The starting design is an antibody Fv modelled against an MCM3-like winged helix domain-containing protein from Euteleostomi.

Target: MDAPVPPSQDGQTDGQTEVSADRLKEFKSSLLEVFRSAHAQSVGMNSLMESVNKDRDAPFTLTEVRAALARMQDDNQIMVADDIIFLI

Starting design: VH: QVQLVQSGAEVKKPGASVKVSCKASGYTFTDGFISWVRQAPGQGIEWMGWILPKSGFTNYAQKVQGRVTMTTDRSTSTAYMDLRSLRSDDTAVYYCARNPVDVPPGSTPEELEPVWGQGTTVTVSS VL: DVVMTQSPLSLPVTLGQPASISCRSSQSLLLSFGINALNWFQQRPGQSPRRLIYKASNRASGVPDRFSGSGSGTDFTLKISRVEAEDVGFYYCMQELGLTRTFGGGTKVEIK

The two are predicted to dock like this:
């Protein structure tokens, strides 16, 4: 979508995200470790949430995780179907 | 115990269709996806496709694309594979397999391996 | 479709000697994060396939350490350091690039 986004905005498409750049980087690192330990190419959402948040000082919220996954899917790093995350 | 029980052997003529069932038990049906493979006599394993039980999302091998339909019935925890326009080279043993989605730390390693059905022999002869 | 080519198709070996099976893919099997989407399966006579190796080099649970996998990208190898009688059967590589799967043609391991 190439439409201009107004400077003032409450739209979810204007570059403001429900996950910050620093949190996204942190989430990607955690997701890598999940897939490195996995016996499969996929992980379920509940399992992912438990794994990335284990012993974490500032747990990722579901909103942050869904936003991070959506951005990674847009970048063709993963695919989500039925709350299953596939590494691609 | 995760268990997959398939329907019985089928003998078909060329041009017919076959529908093989795969009843799953011992796990929550939507927590894994179902793959289908086949093995012709004296031949290797050929992947046919897989299905996600919740949405019915499917992926098929190119060789069978257009002739295969995979479905599930969540109320009976059963997966189906329907292969149409049968040819003699479709003669094979057909297997379903449950592929687990990876689970949280603390799961047993056995829970992370595929579980296979017993196989269904389909013979296509004129 | 990703084509998986195994060699050799038949591998007679002497008990206690090493065996090596090659698998080549028509496309790189590197997924995001640099993980190789390559599995090895063993199928003993009359049995269902059993996974030996996942992500090119990780042994599945209960798989003896005489089995090892190596390789990256397009070229992969399964090695058995010392073949035992129970290792007779067929071996398959399988790719998991993206959402489709493809098995190699198989390698028959037999004792000569």
């Amino acid at each position: 979508m190439d439409a201009p986004v107004p400077p003032s905005q409450d739209g979810q498409t204007d570059g403001q995200t429900e996950v910050s750049a620093d949190r996204l980087k942190e989430f990607k690192s955690s997701l890598l470790e999940v897939f490195r330990s996995a016996h499969a190419q996929s992980v379920g959402m509940n399992s992912l949430m438990e794994s990335v948040n284990k012993d974490r000082d500032a747990p990722f919220t579901l909103t942050e995780v869904r936003a991070a996954l959506a951005r990674m899917q847009d970048d063709n790093q993963i695919m989500v179907a039925d709350d299953i995350i596939f590494l691609i | 115990q995760v268990q997959l029980v398939q329907s019985g052997a089928e003998v078909k003529k060329p041009g017919a269709s076959v529908k093989v069932s795969c009843k799953a038990s011992g796990y929550t049906f939507t927590d894994g996806f179902i793959s289908w493979v086949r093995q012709a006599p004296g031949q290797g394993i050929e992947w046919m496709g897989w299905i996600l039980p919740k949405s019915g999302f499917t992926n098929y091998a190119q060789k069978v694309q257009g002739r295969v339909t995979m479905t599930t019935d969540r109320s009976t925890s059963t997966a189906y594979m329907d292969l149409r326009s049968l040819r003699s080279d479709d003669t094979a043993v057909y297997y379903c397999a449950r592929n687990p989605v990876d689970v949280p730390p603390g799961s047993t390693p056995e829970e992370l391996e595929p579980v296979w059905g017993q196989g269904t022999t389909v013979t296509v002869s004129s | 479709d990703v084509v998986m080519t195994q060699s050799p198709l038949s591998l007679p070996v002497t008990l206690g000697q090493p065996a090596s099976i090659s698998c080549r893919s028509s496309q790189s099997l590197l997924l995001s994060f640099g993980i190789n989407a390559l599995n090895w399966f063993q199928q003993r006579p009359g049995q269902s396939p059993r996974r030996l190796i996942y992500k090119a080099s990780n042994r599945a649970s209960g798989v003896p350490d005489r089995f090892s996998g190596s390789g990256s990208g397009t070229d992969f190898t399964l090695k058995i350091s010392r073949v035992e009688a129970e290792d007779v059967g067929f071996y398959y590589c399988m790719q998991e690039l993206g959402l489709t799967r493809t098995f190699g043609g198989g390698t028959k391991v037999e004792i000569k």

Binder residues are marked HC (heavy chain) or LC (light chain), and numbering is sequential along each chain. HC W50, L52 and F57 lie against target strand residues M79, A81 and F86, while HC V101 and D102 meet the strand around target S42 and V43. LC residues 31 to 35 cover the target's terminal L87 and I88 and a nearby helix. Polar LC side chains hydrogen-bond to target loop residues H39 and Q41. All structures and outcomes here are computed, not measured in an assay.

## Variant 1: HC P104T

Computationally, the binder carrying HC P104T binds comparably to the starting design. This CDR-H3 proline rests against target S47, which threonine only grazes. New hydrogen bonds from HC D102 to target G44 and S47 may compensate. Proline stays.

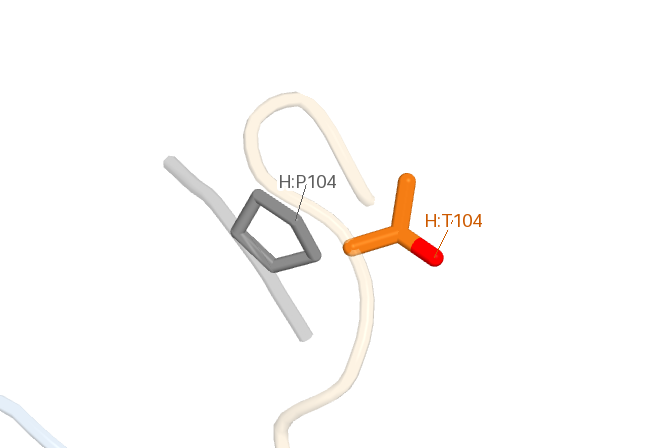
HC P104T, with the old binder laid onto the new pose, the old side chain gray and the new orange; target residues, otherwise blue, are too distant to draw. Dashes in these pictures mark polar contacts in a single prediction; the discussion ignores those that don't recur across predictions.

## Variant 2: LC L31A

Relative to the starting design, LC L31A makes the Fv a better predicted binder. In CDR-L1, leucine touches target Q41, L87 and I88. Alanine keeps L87 and I88, while LC A37 now meets Q41, suggesting that a smaller side chain lets the loop settle more comfortably. The mutation is carried forward.

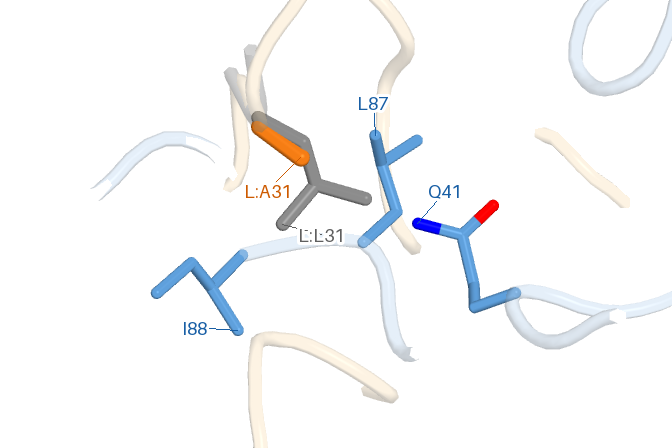
LC L31A beside target Q41, L87 and I88.

## Variant 3: LC G98P

Judged against the best design so far, LC G98P confers essentially no change in predicted binding. The CDR-L3 glycine only brushes target L87 and I88, so little seems lost when proline makes no lasting contact. Glycine is retained.

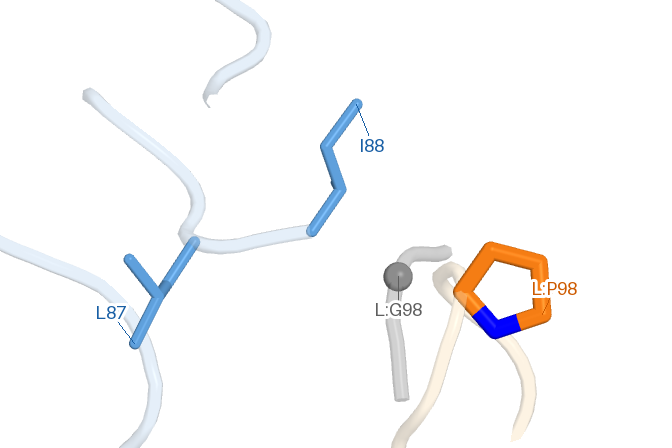
LC G98P with target L87 and I88.

## Variant 4: HC K54N/LC I35D

The HC K54N/LC I35D variant is computed to bind less well than the best design so far. HC residue 54 largely withdraws from target D82. LC residue 35 gives up target F35 and L87 and only skims R36. Aspartate probably suits that hydrophobic patch poorly, though the effects of the mutations are not separated. Both are dropped.

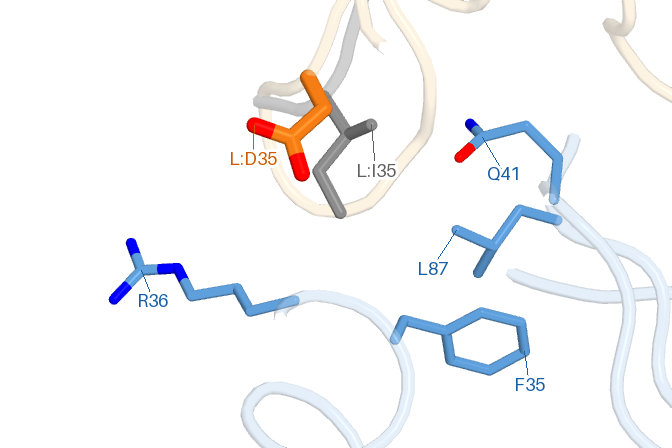
LC I35D with target F35, R36, Q41 and L87.

## Variant 5: LC S32G

Relative to the best design so far, LC S32G yields an equivalent predicted binder. Glycine loses serine's packing and its side-chain hydrogen bonds to the backbone of target Q77 and I88. The main-chain bond to target I88 survives and may be the more important link. Serine stays.

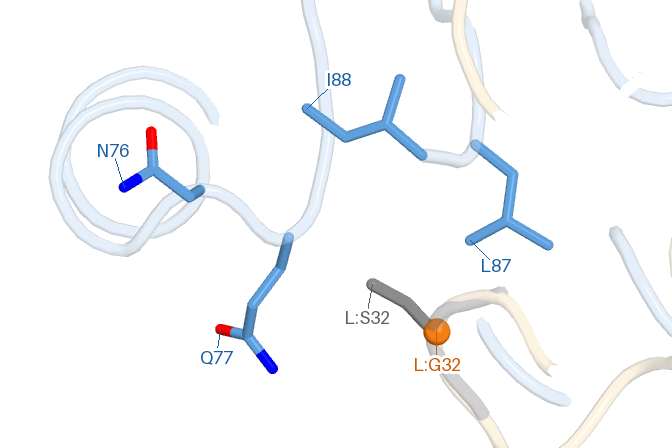
LC S32G with target N76, Q77, L87 and I88.

## Variant 6: HC P100K

Against the best design so far, HC P100K confers diminished predicted binding. Proline lightly touches target A40 and S42, whereas lysine finds no stable partner, and LC R51 and Y54 lose their hydrogen bonds to target H39. The added charge may disturb that neighbouring network. The mutation is discarded.

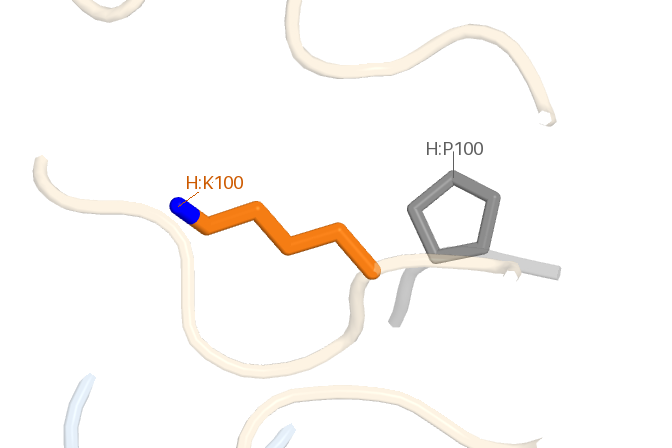
HC P100K, with no target residue near enough to draw.

## Variant 7: HC F33L/LC A31L

Computationally, HC F33L/LC A31L compares unfavorably with the best design so far. In CDR-H1, leucine loses most of the phenylalanine's contact with target F86. The restored LC leucine regains target Q41 as LC A37 loses it. This agrees with the earlier preference for alanine, although the HC mutation may contribute. Neither is kept.

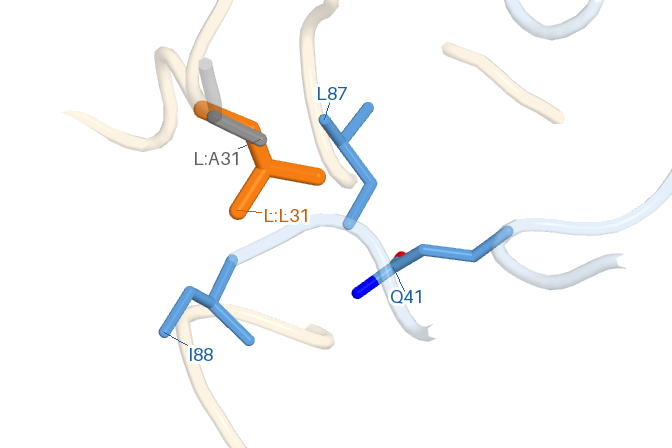
LC A31L with target Q41, L87 and I88.

## Variant 8: HC P104D/P114V

HC P104D/P114V leaves the binder equivalent, by prediction, to the best design so far. HC P104 grazes target S47 and E50, and aspartate grazes only S47. HC residue 114 has no persistent contact in either form. Both positions appear peripheral, and the prolines remain.

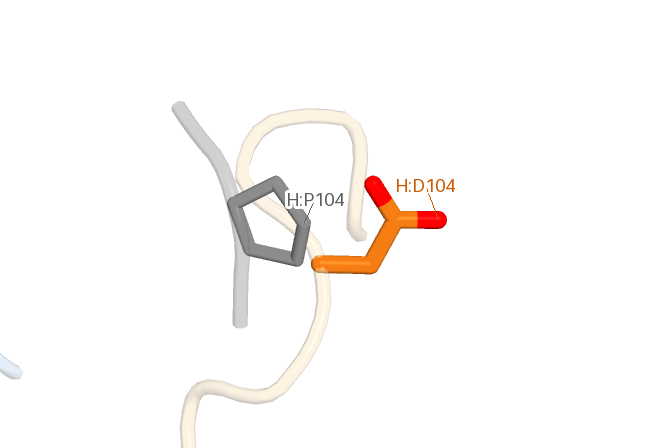
HC P104D, with the old binder laid onto the new pose and no target residue close enough to draw.

## Variant 9: HC F57R

Judged against the best design so far, HC F57R confers improved predicted binding. By now the CDR-H2 phenylalanine scarcely reaches target A81, whereas arginine lies against both M79 and A81. Its flexible chain may fit this strand better, and its charge may suit nearby target D82, though no salt bridge is seen. HC D102 also gains a hydrogen bond to the target N46 backbone. The mutation is carried forward.

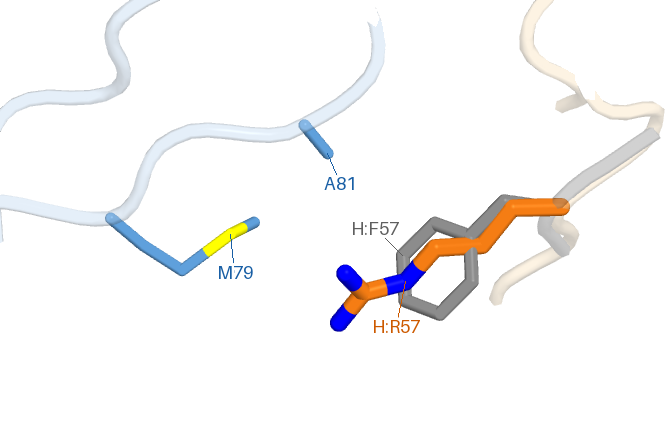
HC F57R with target M79 and A81.

## Variant 10: LC I35W

The binder carrying LC I35W is computed to bind comparably to the best design so far. Tryptophan keeps isoleucine's contacts with target F35, R36 and L87 and adds a hydrogen bond to Q41. Losses elsewhere, including HC L112 against target H39, may offset this. Isoleucine stays.

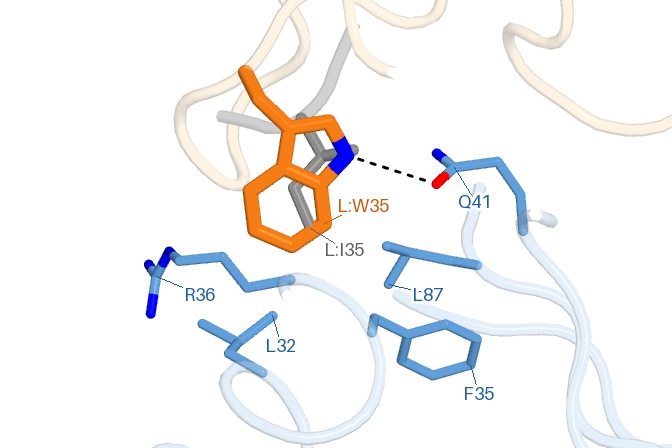
LC I35W with target L32, F35, R36, Q41 and L87.

## Variant 11: LC I35V

Relative to the best design so far, LC I35V makes a poorer predicted binder. Valine, one carbon smaller, holds target L87 but no longer reaches F35 or R36. Taken with aspartate and tryptophan, this suggests a need for enough hydrophobic bulk to span the patch. Valine is not adopted.

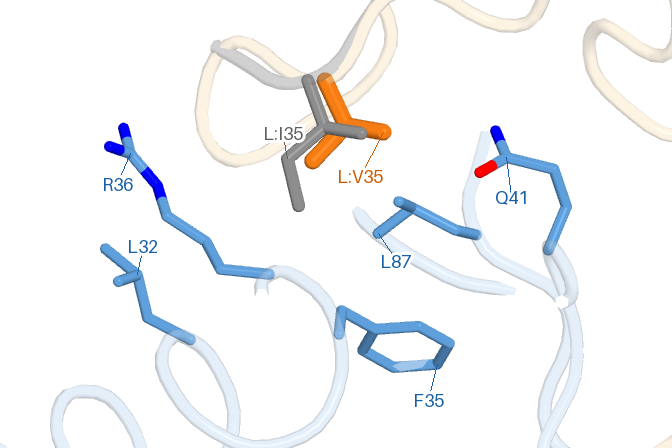
LC I35V with target L32, F35, R36, Q41 and L87.

## Variant 12: HC P100L/LC K55S

Against the best design so far, HC P100L/LC K55S confers improved modelled binding. Leucine brushes target S42, where proline had no stable contact, and adjacent HC V101 gains packing with target S42 and V43. Serine gives up lysine's hydrogen bonds to the backbone of target F35, R36 and A38, and only skims Q41. Closer seating of CDR-H3 may outweigh that loss, but neither mutation can be credited alone. Both are carried forward.

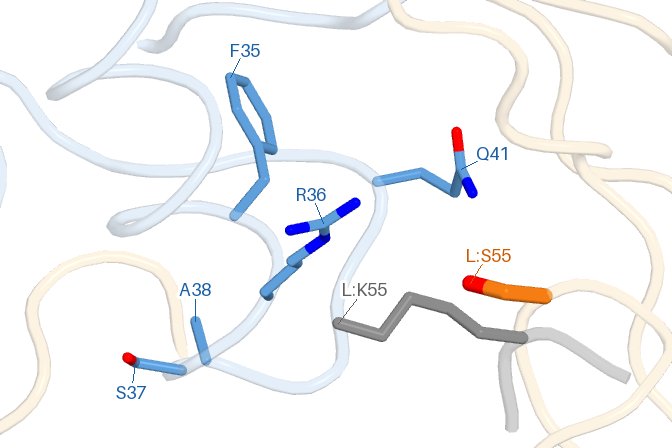
LC K55S with target F35, R36, S37, A38 and Q41.

## Variant 13: LC A37M

Computationally, the binder carrying LC A37M binds less well than the best design so far. Methionine retains alanine's contact with target Q41 and adds L87, so the contacts do not explain the decline. Alanine stays.

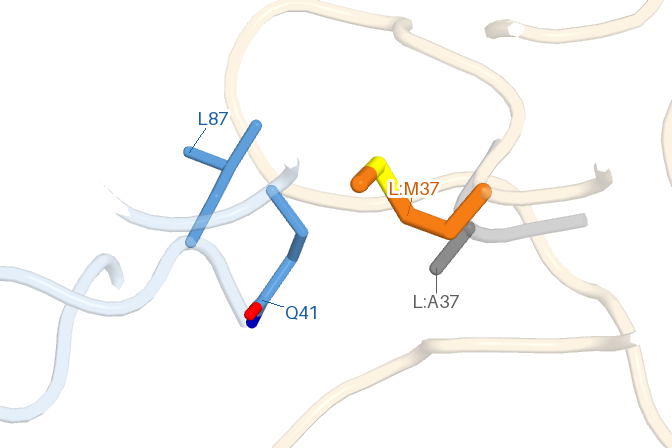
LC A37M with target Q41 and L87.

## Variant 14: LC A31V/Y54N

LC A31V/Y54N makes the Fv a poorer predicted binder than the best design so far. Valine, like alanine, touches target L87 and I88. At framework position LC 54, the hydrogen bond moves from the side chain of target H39 to its backbone. HC L52, V101 and L112 lose target I84, S42 and A38, respectively, which suggests a wider shift. Both mutations are dropped.

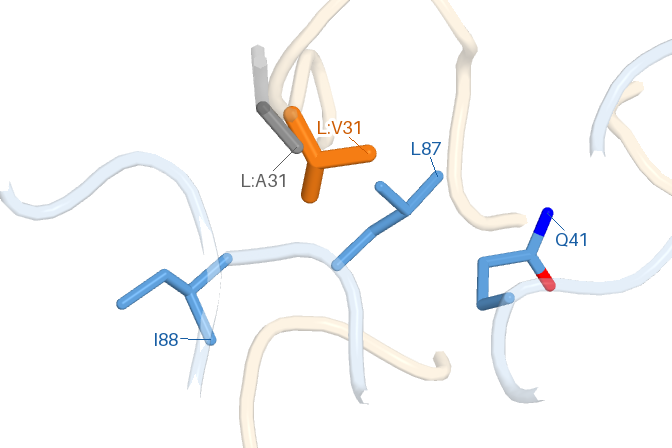
LC A31V with target Q41, L87 and I88.

## Variant 15: HC V101I/LC L97M

Judged against the best design so far, HC V101I/LC L97M confers no appreciable change in expected binding. Isoleucine loses valine's packing with target S42 and G44 but preserves V43, I84 and the backbone bond to G44. Methionine meets target I88 as leucine does. These conservative mutations appear tolerated, but are not kept.

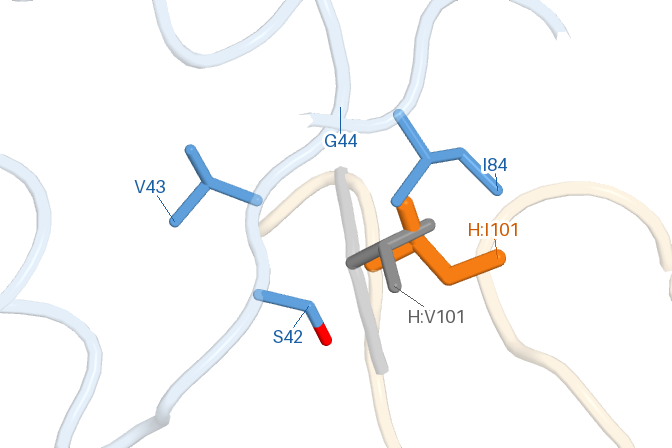
HC V101I with target S42, V43, G44 and I84.

## Variant 16: LC Y54D

In the computation, LC Y54D binds unfavorably compared with the best design so far. Aspartate still touches and hydrogen-bonds to target H39, yet the same HC contacts disappear as in the variant with asparagine here. The tyrosine ring may therefore help position the target against HC. Tyrosine is retained.

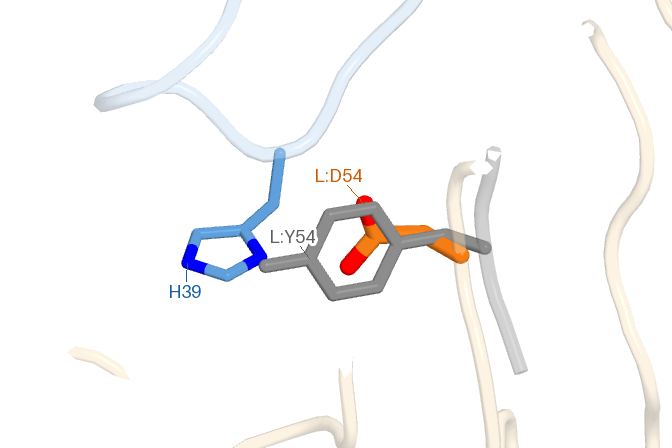
LC Y54D with target H39.

## Variant 17: LC E96Y

Relative to the best design so far, LC E96Y gives a poorer predicted binder. Tyrosine keeps the CDR-L3 glutamate's contact with target Q41 and adds A40. However, LC A31, LC A37 and HC V101 lose target I88, Q41 and S42, respectively, perhaps because the ring crowds this loop. Glutamate stays.

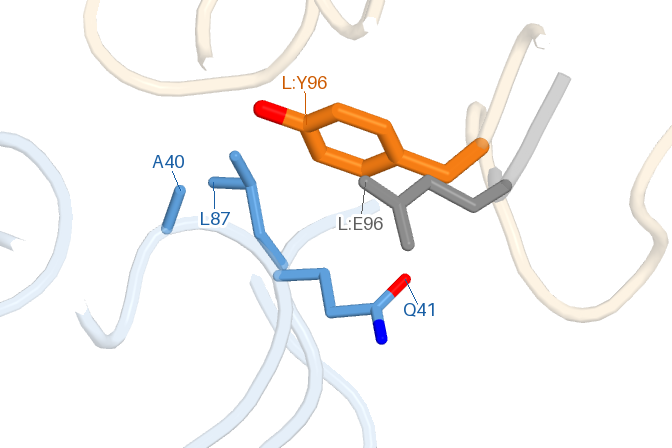
LC E96Y with target A40, Q41 and L87.

## The resulting design and what the target favors

The best design overall is variant 12, which carries HC F57R/P100L and LC L31A/K55S and is predicted to bind far better than the start. Its interface is modelled with confidence.

Final design: VH: QVQLVQSGAEVKKPGASVKVSCKASGYTFTDGFISWVRQAPGQGIEWMGWILPKSGRTNYAQKVQGRVTMTTDRSTSTAYMDLRSLRSDDTAVYYCARNLVDVPPGSTPEELEPVWGQGTTVTVSS VL: DVVMTQSPLSLPVTLGQPASISCRSSQSLLASFGINALNWFQQRPGQSPRRLIYSASNRASGVPDRFSGSGSGTDFTLKISRVEAEDVGFYYCMQELGLTRTFGGGTKVEIK

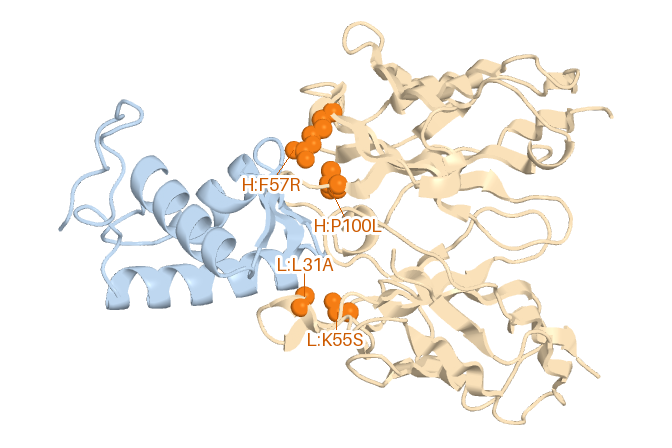
The final complex, with the target pale blue, the binder pale orange and side chains that differ from the start as orange spheres.

The predictions favor closely fitted hydrophobic cover over target L87, I88 and the adjacent helix. LC F33 supplies an aromatic ring, LC 31 does best as alanine, and LC 35 appears to need a hydrophobic residue at least as large as isoleucine. Backbone hydrogen bonds join LC S32 to target I88, LC G98 to target L87, and HC V101 to target G44. A branched aliphatic side chain suits HC 101, against target V43 and I84.

Around target H39 and Q41, the predictions favor tyrosine at LC 54, alanine at LC 37 and glutamate at LC 96, along with leucine at HC 100 paired with serine at LC 55. Arginine is favored over phenylalanine at HC 57, although its packing does not persist in the final model. The predictions argue against lysine at HC 100, short side chains at LC 35 or 54, and added bulk at LC 31, 37 or 96, even where the larger residue touches more of the target.